# Shaping a nanobody against 4a-hydroxytetrahydrobiopterin dehydratase

The target, 4a-hydroxytetrahydrobiopterin dehydratase from Chromatiaceae: MRNESHKGESHEGPGWHGWTRRERPLRLERRLEFPDYEATRVFLEQAGELSEAMDVYPNLSFGRTYANLTIFADEDSGELTAQAQTFAERIEQLLG

The starting nanobody (VHH): QLQLVESGGGLVQAGGSLRLSCTASGSSYNMGWFRQGPGKEREFVAYIRGKKGLKYYADSVKGRFTISRDNAKNTLYLQMNSLKSEDTAVYYCAAPEGGIFEYGVWGKGTRVTVSS

Backbone model:
Amino acid sequence: MRNESHKGESHEGPGWHGWTRRERPLRLERRLEFPDYEATRVFLEQAGELSEAMDVYPNLSFGRTYANLTIFADEDSGELTAQAQTFAERIEQLLG
Amino acid sequence: QLQLVESGGGLVQAGGSLRLSCTASGSSYNMGWFRQGPGKEREFVAYIRGKKGLKYYADSVKGRFTISRDNAKNTLYLQMNSLKSEDTAVYYCAAPEGGIFEYGVWGKGTRVTVSS
């Protein structure tokens, strides 16, 4: 739709812009839409690779043209870890 | 050749629980569950990826089903809670041959019937 290289882009917001913070339990949620099944497959594989690389394990659910990711707060601390927030940022970077 | 054998299917009342098992003849870190209901096409249920076990779920079972794995026993599990009549299906264990959606190895299936 829009050409991101020609838009005035702000770097002031959190890198996980597009994620929704939820309570009970504390978590970040993201719904992603894809043009077709192949794009969904490629993303899910990339997300899996990133998960293993960062040692962050979201819950993933998906259909043919969409995926839902949920990152929960650390069970011991009750907080969203810096690693979890960085993972969400990296997922956004995969999307471009 | 990897072989997969499902077990644990049966008749269960709606709202109930059931645990499926899939025993693999060899080591595989990438395995999942599919199901085929009466008159329907086979559909994805849940998948576990890699040594540390990243878990993927179909939206229809998220929050009710839990996939897990015992690597020492080469066994994949599907814990099914809050069962509904639409969960009635033959459940298949599968392992991929390429990407996570390219399953080349399948079990014979185990039947689950959820009565109202």

The target site spans a helical face from Tyr37 to Glu52, a loop bearing Asp55, Tyr57 and Pro58, and strands that include Leu60 and Phe62. Numbering runs sequentially along each chain, with no antibody scheme. Every structure and every effect on binding described here comes from computation, not from experiment.

## The acidic patch and the strand edge

What happens when R49Y and K52Y are made together? Binder Arg49 hydrogen-bonds to the target's Gly48 backbone, and binder Lys52 forms a salt bridge with target Asp55. The calculation strongly disfavors the pair and finds no reliable pose. Removing two positive charges beside an acidic surface is a likely cause.

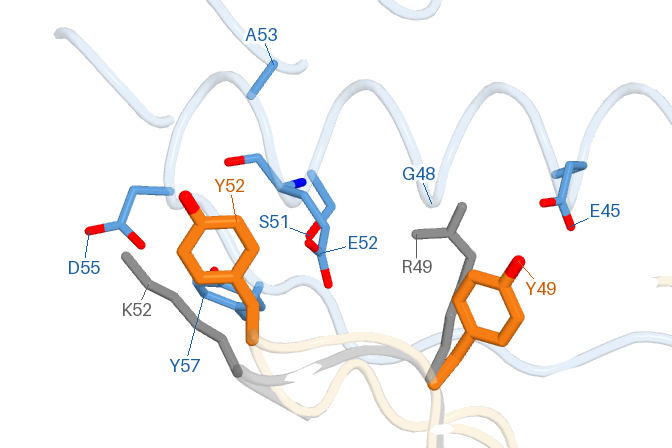
R49Y and K52Y on the earlier pose near target Glu52 and Asp55, with old side chains gray, new ones orange and target residues blue. Dashes in these pictures mark polar contacts in a single prediction; the text goes by what most predictions agree on, which may be fewer bonds.

How does R49K fare alone? Besides its hydrogen bond, binder Arg49 rests against target Gly48 and Glu49. The swap is neither favored nor disfavored, and the starting design stays. Lysine loses the hydrogen bond but forms salt bridges with target Glu49 and Glu52, apparently an even trade.

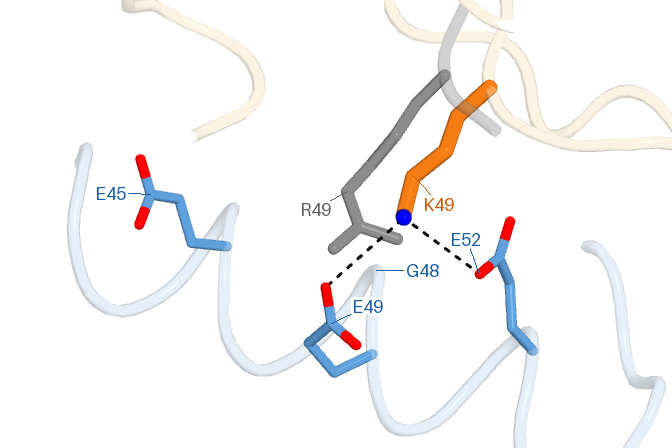
R49K beside target Gly48, Glu49 and Glu52.

What about L54Y with K55D? Binder Leu54 nestles among target Ser51, Tyr57, Pro58 and Leu60, while binder Lys55 pairs its backbone with that of Leu60. This design is heavily disfavored and cannot be placed with confidence. Tyrosine may be too large for the niche, or aspartate may be repelled by the acidic site.

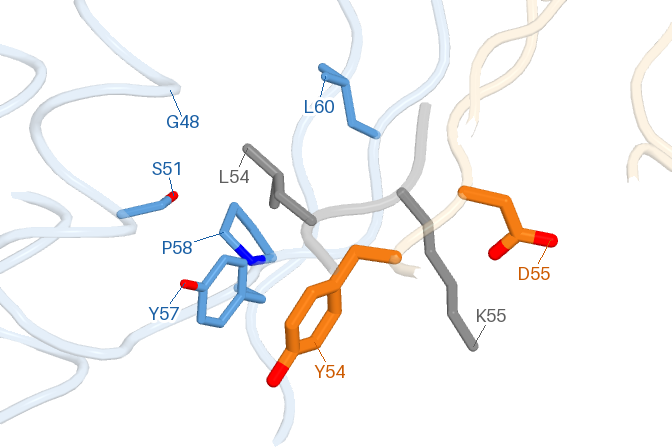
L54Y and K55D near target Tyr57, Pro58 and Leu60.

What do K55F and G99W do? Binder Lys55 meets target Leu60 through its backbone, and binder Gly99 only grazes target Arg41. The calculation disfavors them by a wide margin, leaving the pose uncertain. Tryptophan could crowd the binder's loop, though neither swap is tested alone.

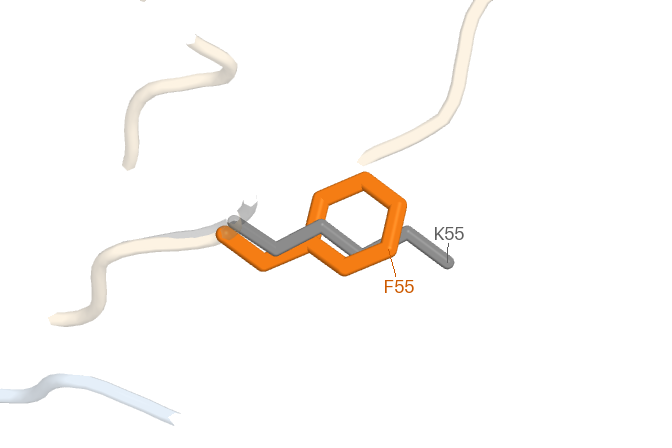
K55F, with no target residue close enough to be drawn.

How does R49K fare alongside P96A? Binder Arg49 contacts target Gly48 and Glu49, whereas binder Pro96 has no steady partner on the target. The pair is favored, and both swaps are carried forward. Binder Lys49 lies against target Gly48 and forms a salt bridge with Glu52. Since R49K alone makes little difference, Ala96 appears to contribute, perhaps by letting its loop relax, though it makes no steady contact either.

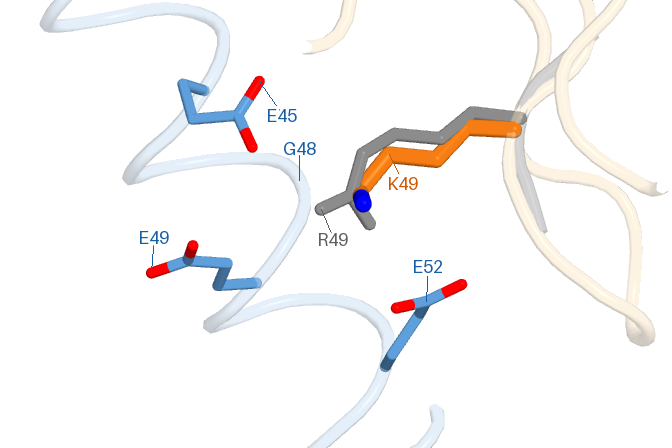
R49K facing target Gly48 and Glu52.

## Where helix meets strand

What follows from Y56I with F101Y? Binder Tyr56 hydrogen-bonds to the target's Leu44 backbone and covers Leu44, Leu60 and Phe62; binder Phe101 leans on target Arg41, Leu44 and Phe62. The design is strongly disfavored, with no dependable pose. Isoleucine cannot supply tyrosine's hydrogen bond, and the new hydroxyl at 101 may suit its greasy surroundings poorly.

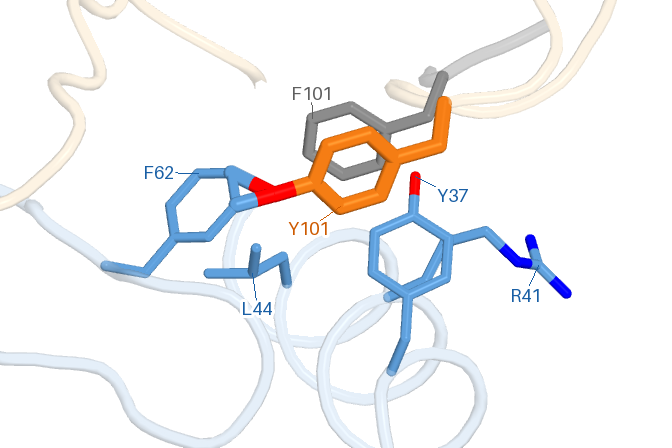
F101Y among target Tyr37, Arg41, Leu44 and Phe62.

And I100L with F101V? Binder Ile100 touches target Glu45 and hydrogen-bonds to it through its own backbone, while binder Phe101 spans target Arg41, Leu44 and Phe62. The calculation sharply disfavors this pair and cannot settle on a pose. Valine is probably too short to replace the ring.

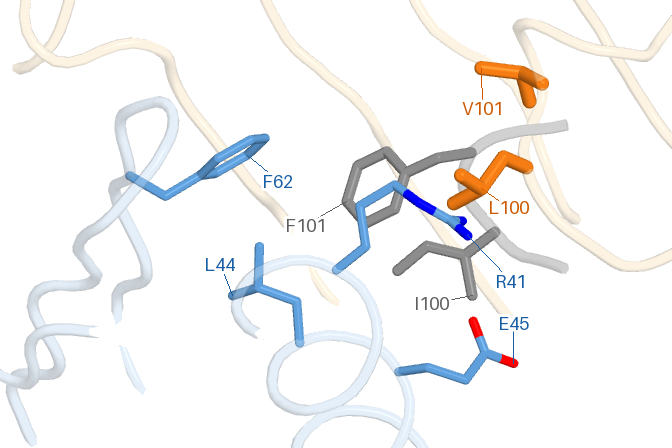
I100L and F101V on the earlier pose, near target Leu44, Glu45 and Phe62.

What does I100L do by itself? It again replaces the isoleucine that meets target Glu45. The result is about level with the best design so far, and the swap is not kept. Leucine contacts target Leu44 and Glu45 without the backbone hydrogen bond. This tolerance points to Val101, alone or in combination, as the previous design's problem.

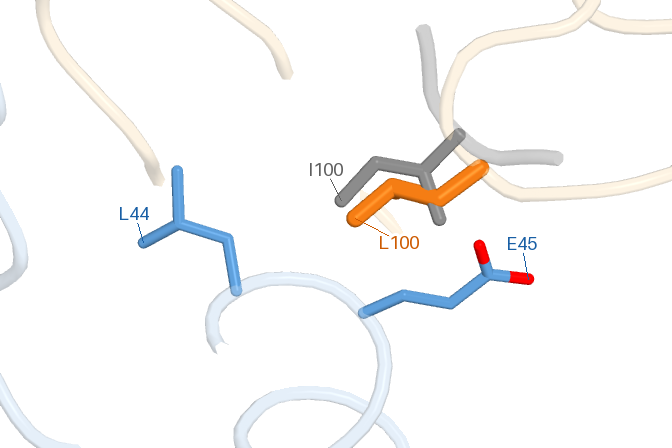
I100L beside target Leu44 and Glu45.

## Along the helix

How do K49R and K52R compare with the two lysines? Binder Lys49 pairs with target Glu52, and binder Lys52 with target Asp55. The arginines are disfavored. Both salt bridges survive, and binder Arg49 regains its hydrogen bond to target Gly48, so the contacts do not explain the decline.

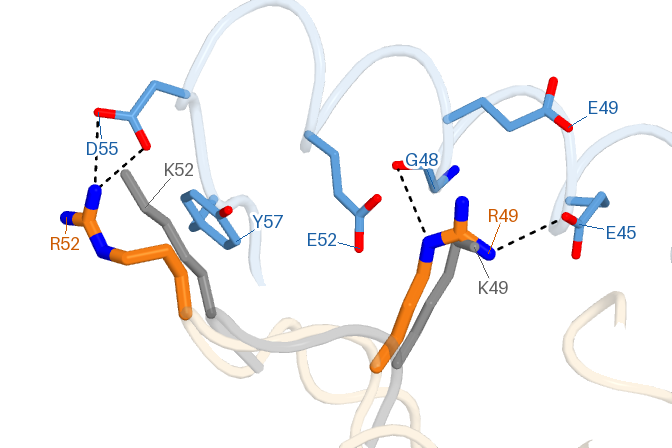
K49R and K52R near target Gly48, Glu52 and Asp55.

What is the effect of F101L? The binder's ring sits against target Arg41, Leu44 and Phe62. The calculation disfavors the swap. Leucine touches target Tyr37 and Arg41 but loses Leu44 and Phe62, suggesting that hydrophobicity needs the ring's size and shape to go with it.

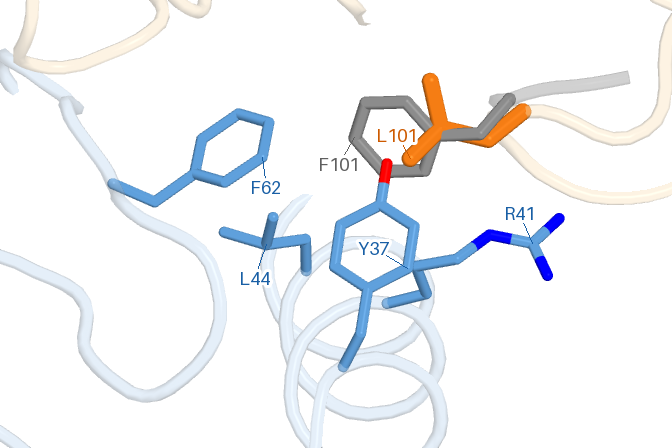
F101L with target Tyr37, Arg41, Leu44 and Phe62.

What comes of G99S? Binder Gly99 now just brushes target Glu45. Serine is favored and joins the best design so far. It hydrogen-bonds to Glu45, which probably accounts for the gain: a small donor suits a nearby carboxylate and adds little bulk.

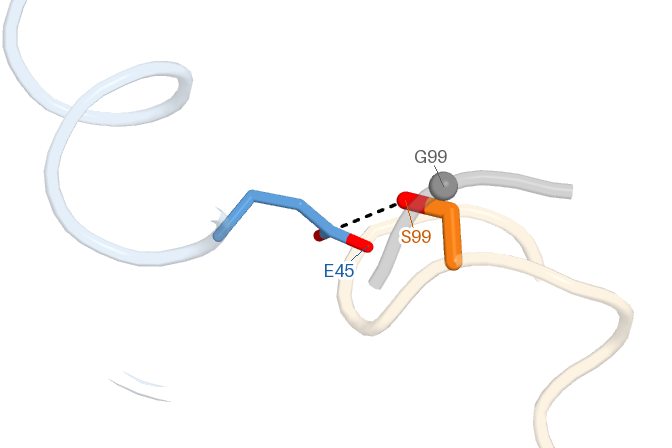
G99S next to target Glu45.

How do K55T and G98R fare? Binder Lys55 at this stage lightly touches target Pro58 and Leu60, and binder Gly98 has no lasting contact. Together the swaps are strongly disfavored. Binder Thr55 makes a backbone hydrogen bond with target Leu60, and Arg98 skims target Glu45. However, binder Ile100 loses target Leu44 and its hydrogen bond to Glu45, and binder Phe101 loses target Phe62. Replacing the glycine may distort this loop.

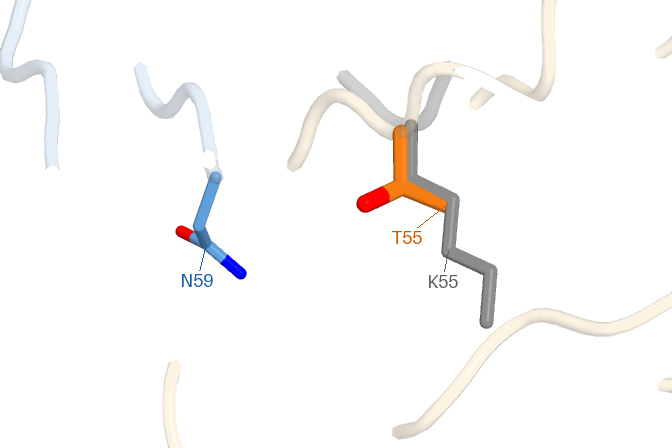
K55T near target Asn59.

## The niche at target Pro58 and the binder's long loop

What happens with L54K and F101Y? Binder Leu54 is surrounded by target Gly48, Ser51, Tyr57, Pro58 and Leu60, and binder Phe101 by target Arg41, Leu44 and Phe62. The calculation heavily disfavors the design and gives no trustworthy pose. Both swaps bring polar groups to largely nonpolar contacts, and either could be costly.

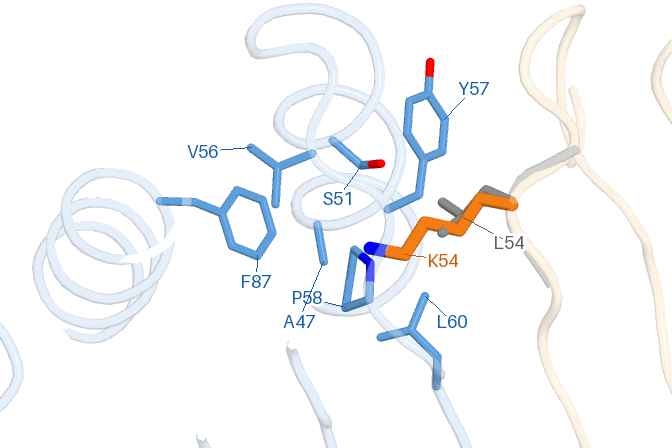
L54K on the earlier pose, among target Ser51, Tyr57, Pro58 and Leu60.

What about G98I with S99A? Binder Gly98 has no steady target partner, while Ser99 hydrogen-bonds to target Glu45. This pair is disfavored by a large margin. Ile98 finds no stable contact, and Ala99 only grazes Glu45. The missing hydroxyl likely matters, and a branched residue at 98 may also strain the loop.

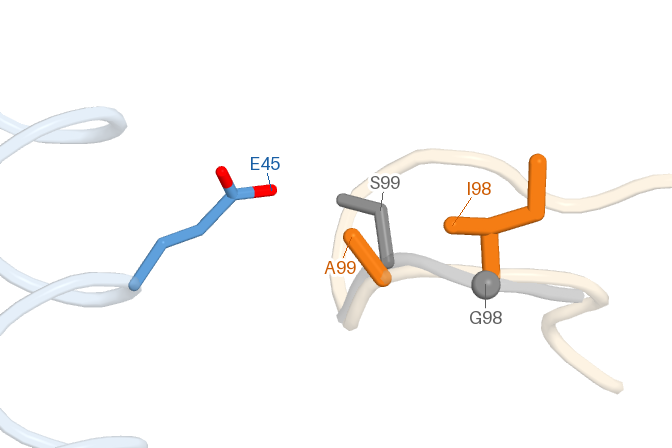
G98I and S99A near target Glu45.

How does L54H do when paired with F101Y? Binder Leu54 fills the niche by target Pro58, and binder Phe101 reaches target Arg41, Leu44 and Phe62. The design is strongly disfavored, and its placement is unclear. Histidine may be too polar for the niche. Every design containing Tyr101 fares badly, but each carries a second swap, so the blame cannot be assigned.

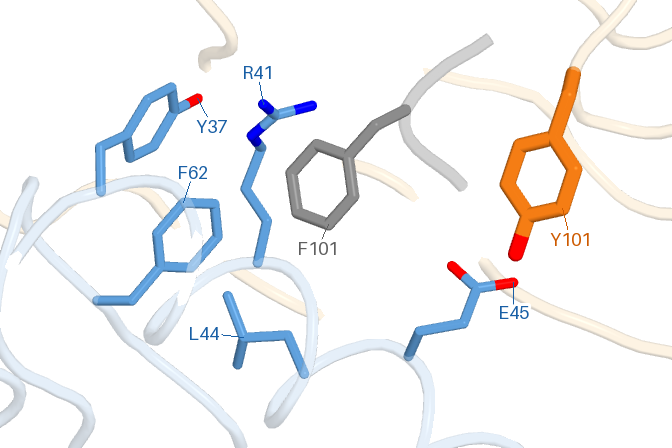
F101Y on the earlier pose, near target Arg41, Leu44 and Phe62.

What results from S28T with I100L? Binder Ser28 makes no steady target contact; binder Ile100 touches target Leu44 and Glu45, with a backbone hydrogen bond to the latter. The calculation favors the pair, and both swaps are kept. Leu100 now rests on target Phe62, which binder Phe101 gives up, and binder Tyr57 gains contact with target Ser61. This repacking may help, but I100L alone is neutral in an earlier design, so neither swap can take sole credit.

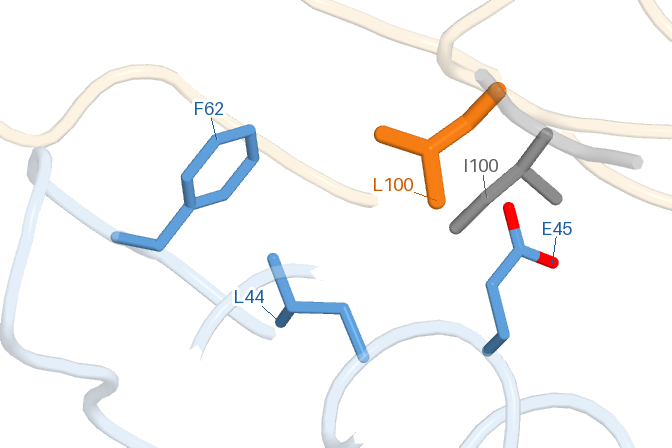
I100L with target Leu44, Glu45 and Phe62.

What does L100H do? Binder Leu100 lies against the ring of target Phe62. Histidine is strongly disfavored, and no convincing pose emerges. With isoleucine and leucine both accepted here, the position seems to prefer an aliphatic side chain to a polar ring.

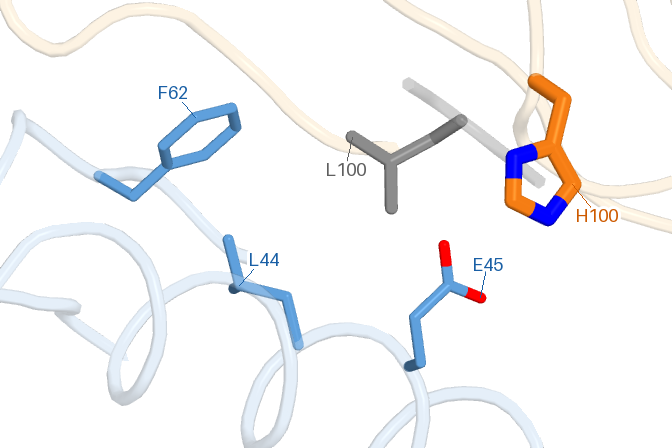
L100H on the earlier pose, near target Leu44, Glu45 and Phe62.

## Around target Glu52 and Asp55

How do G50R and K52S fare together? Binder Gly50 scarcely reaches target Glu52, while binder Lys52 pairs with target Asp55 and lies along target Tyr57. The calculation sharply disfavors the design and leaves the pose unresolved. Serine cannot keep the salt bridge, and arginine may not fit where glycine sits.

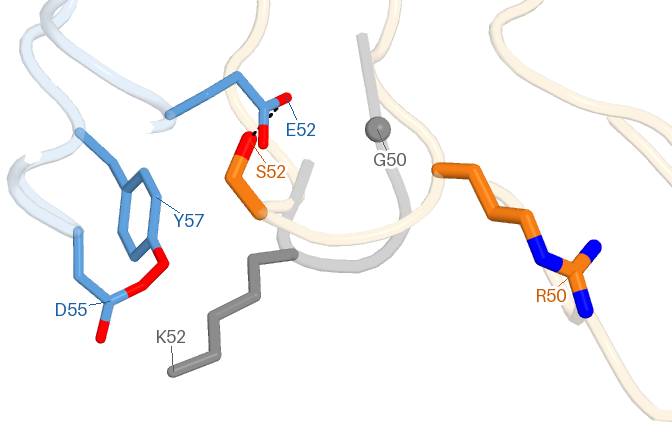
G50R and K52S near target Glu52, Asp55 and Tyr57.

What is the effect of K49S? Binder Lys49 lies over target Gly48 and forms a salt bridge with Glu52. Serine is heavily disfavored, with no reliable placement. Lysine and arginine both serve here, so length and positive charge are probably what the position needs.

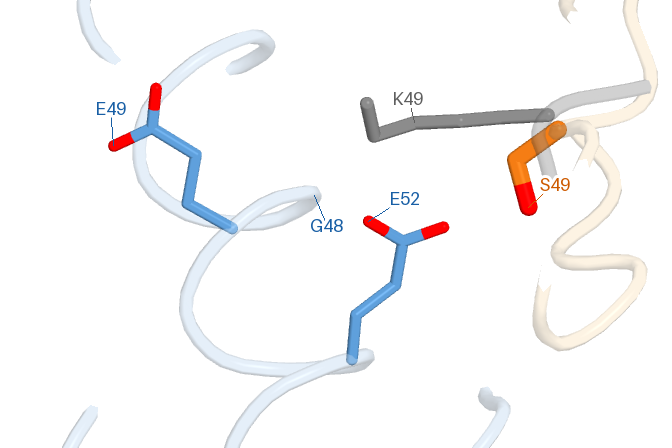
K49S on the earlier pose, near target Gly48, Glu49 and Glu52.

## The whole interface

The best design overall carries S28T, R49K, P96A, G99S and I100L. The calculation strongly favors it over the start and models its interface with confidence.

Its sequence: QLQLVESGGGLVQAGGSLRLSCTASGSTYNMGWFRQGPGKEREFVAYIKGKKGLKYYADSVKGRFTISRDNAKNTLYLQMNSLKSEDTAVYYCAAAEGSLFEYGVWGKGTRVTVSS

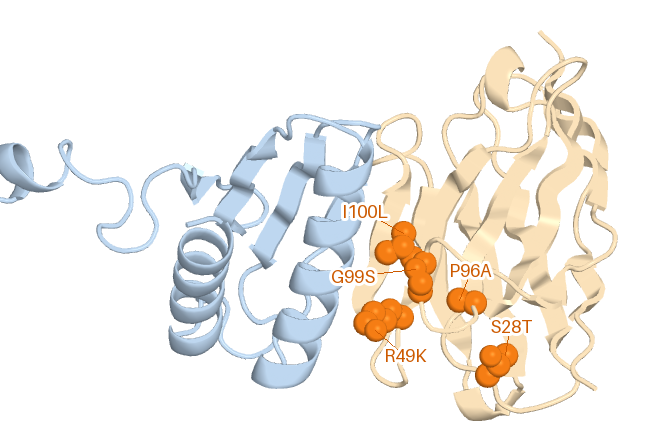
The final complex, with the target pale blue, the binder pale orange and side chains that differ from the start as orange spheres.

The predictions favor a binder that pairs with the target's strand at Leu60 and Phe62, using the backbone of binder positions 55, 57 and 59. Binder Asp59 adds hydrogen bonds to target Ser61, Tyr66 and Asn68. Around this pairing, the favored binder keeps nonpolar and aromatic side chains: Leu54 in the niche by target Pro58, Tyr56 over target Leu44, Phe44 against target Phe62, leucine or isoleucine at 100, and phenylalanine at 101.

For the acidic residues, the predictions favor binder lysines at 49 and 52, facing target Glu52 and Asp55, and a small donor, Ser99, facing target Glu45. Single swaps argue against serine at 49, histidine at 100 and leucine at 101. With less certainty, paired swaps argue against bulky replacements for binder Gly98 or Gly50, tryptophan at 99, polar or larger residues at 54, tyrosine or valine at 101, and giving up binder Lys52 or Tyr56.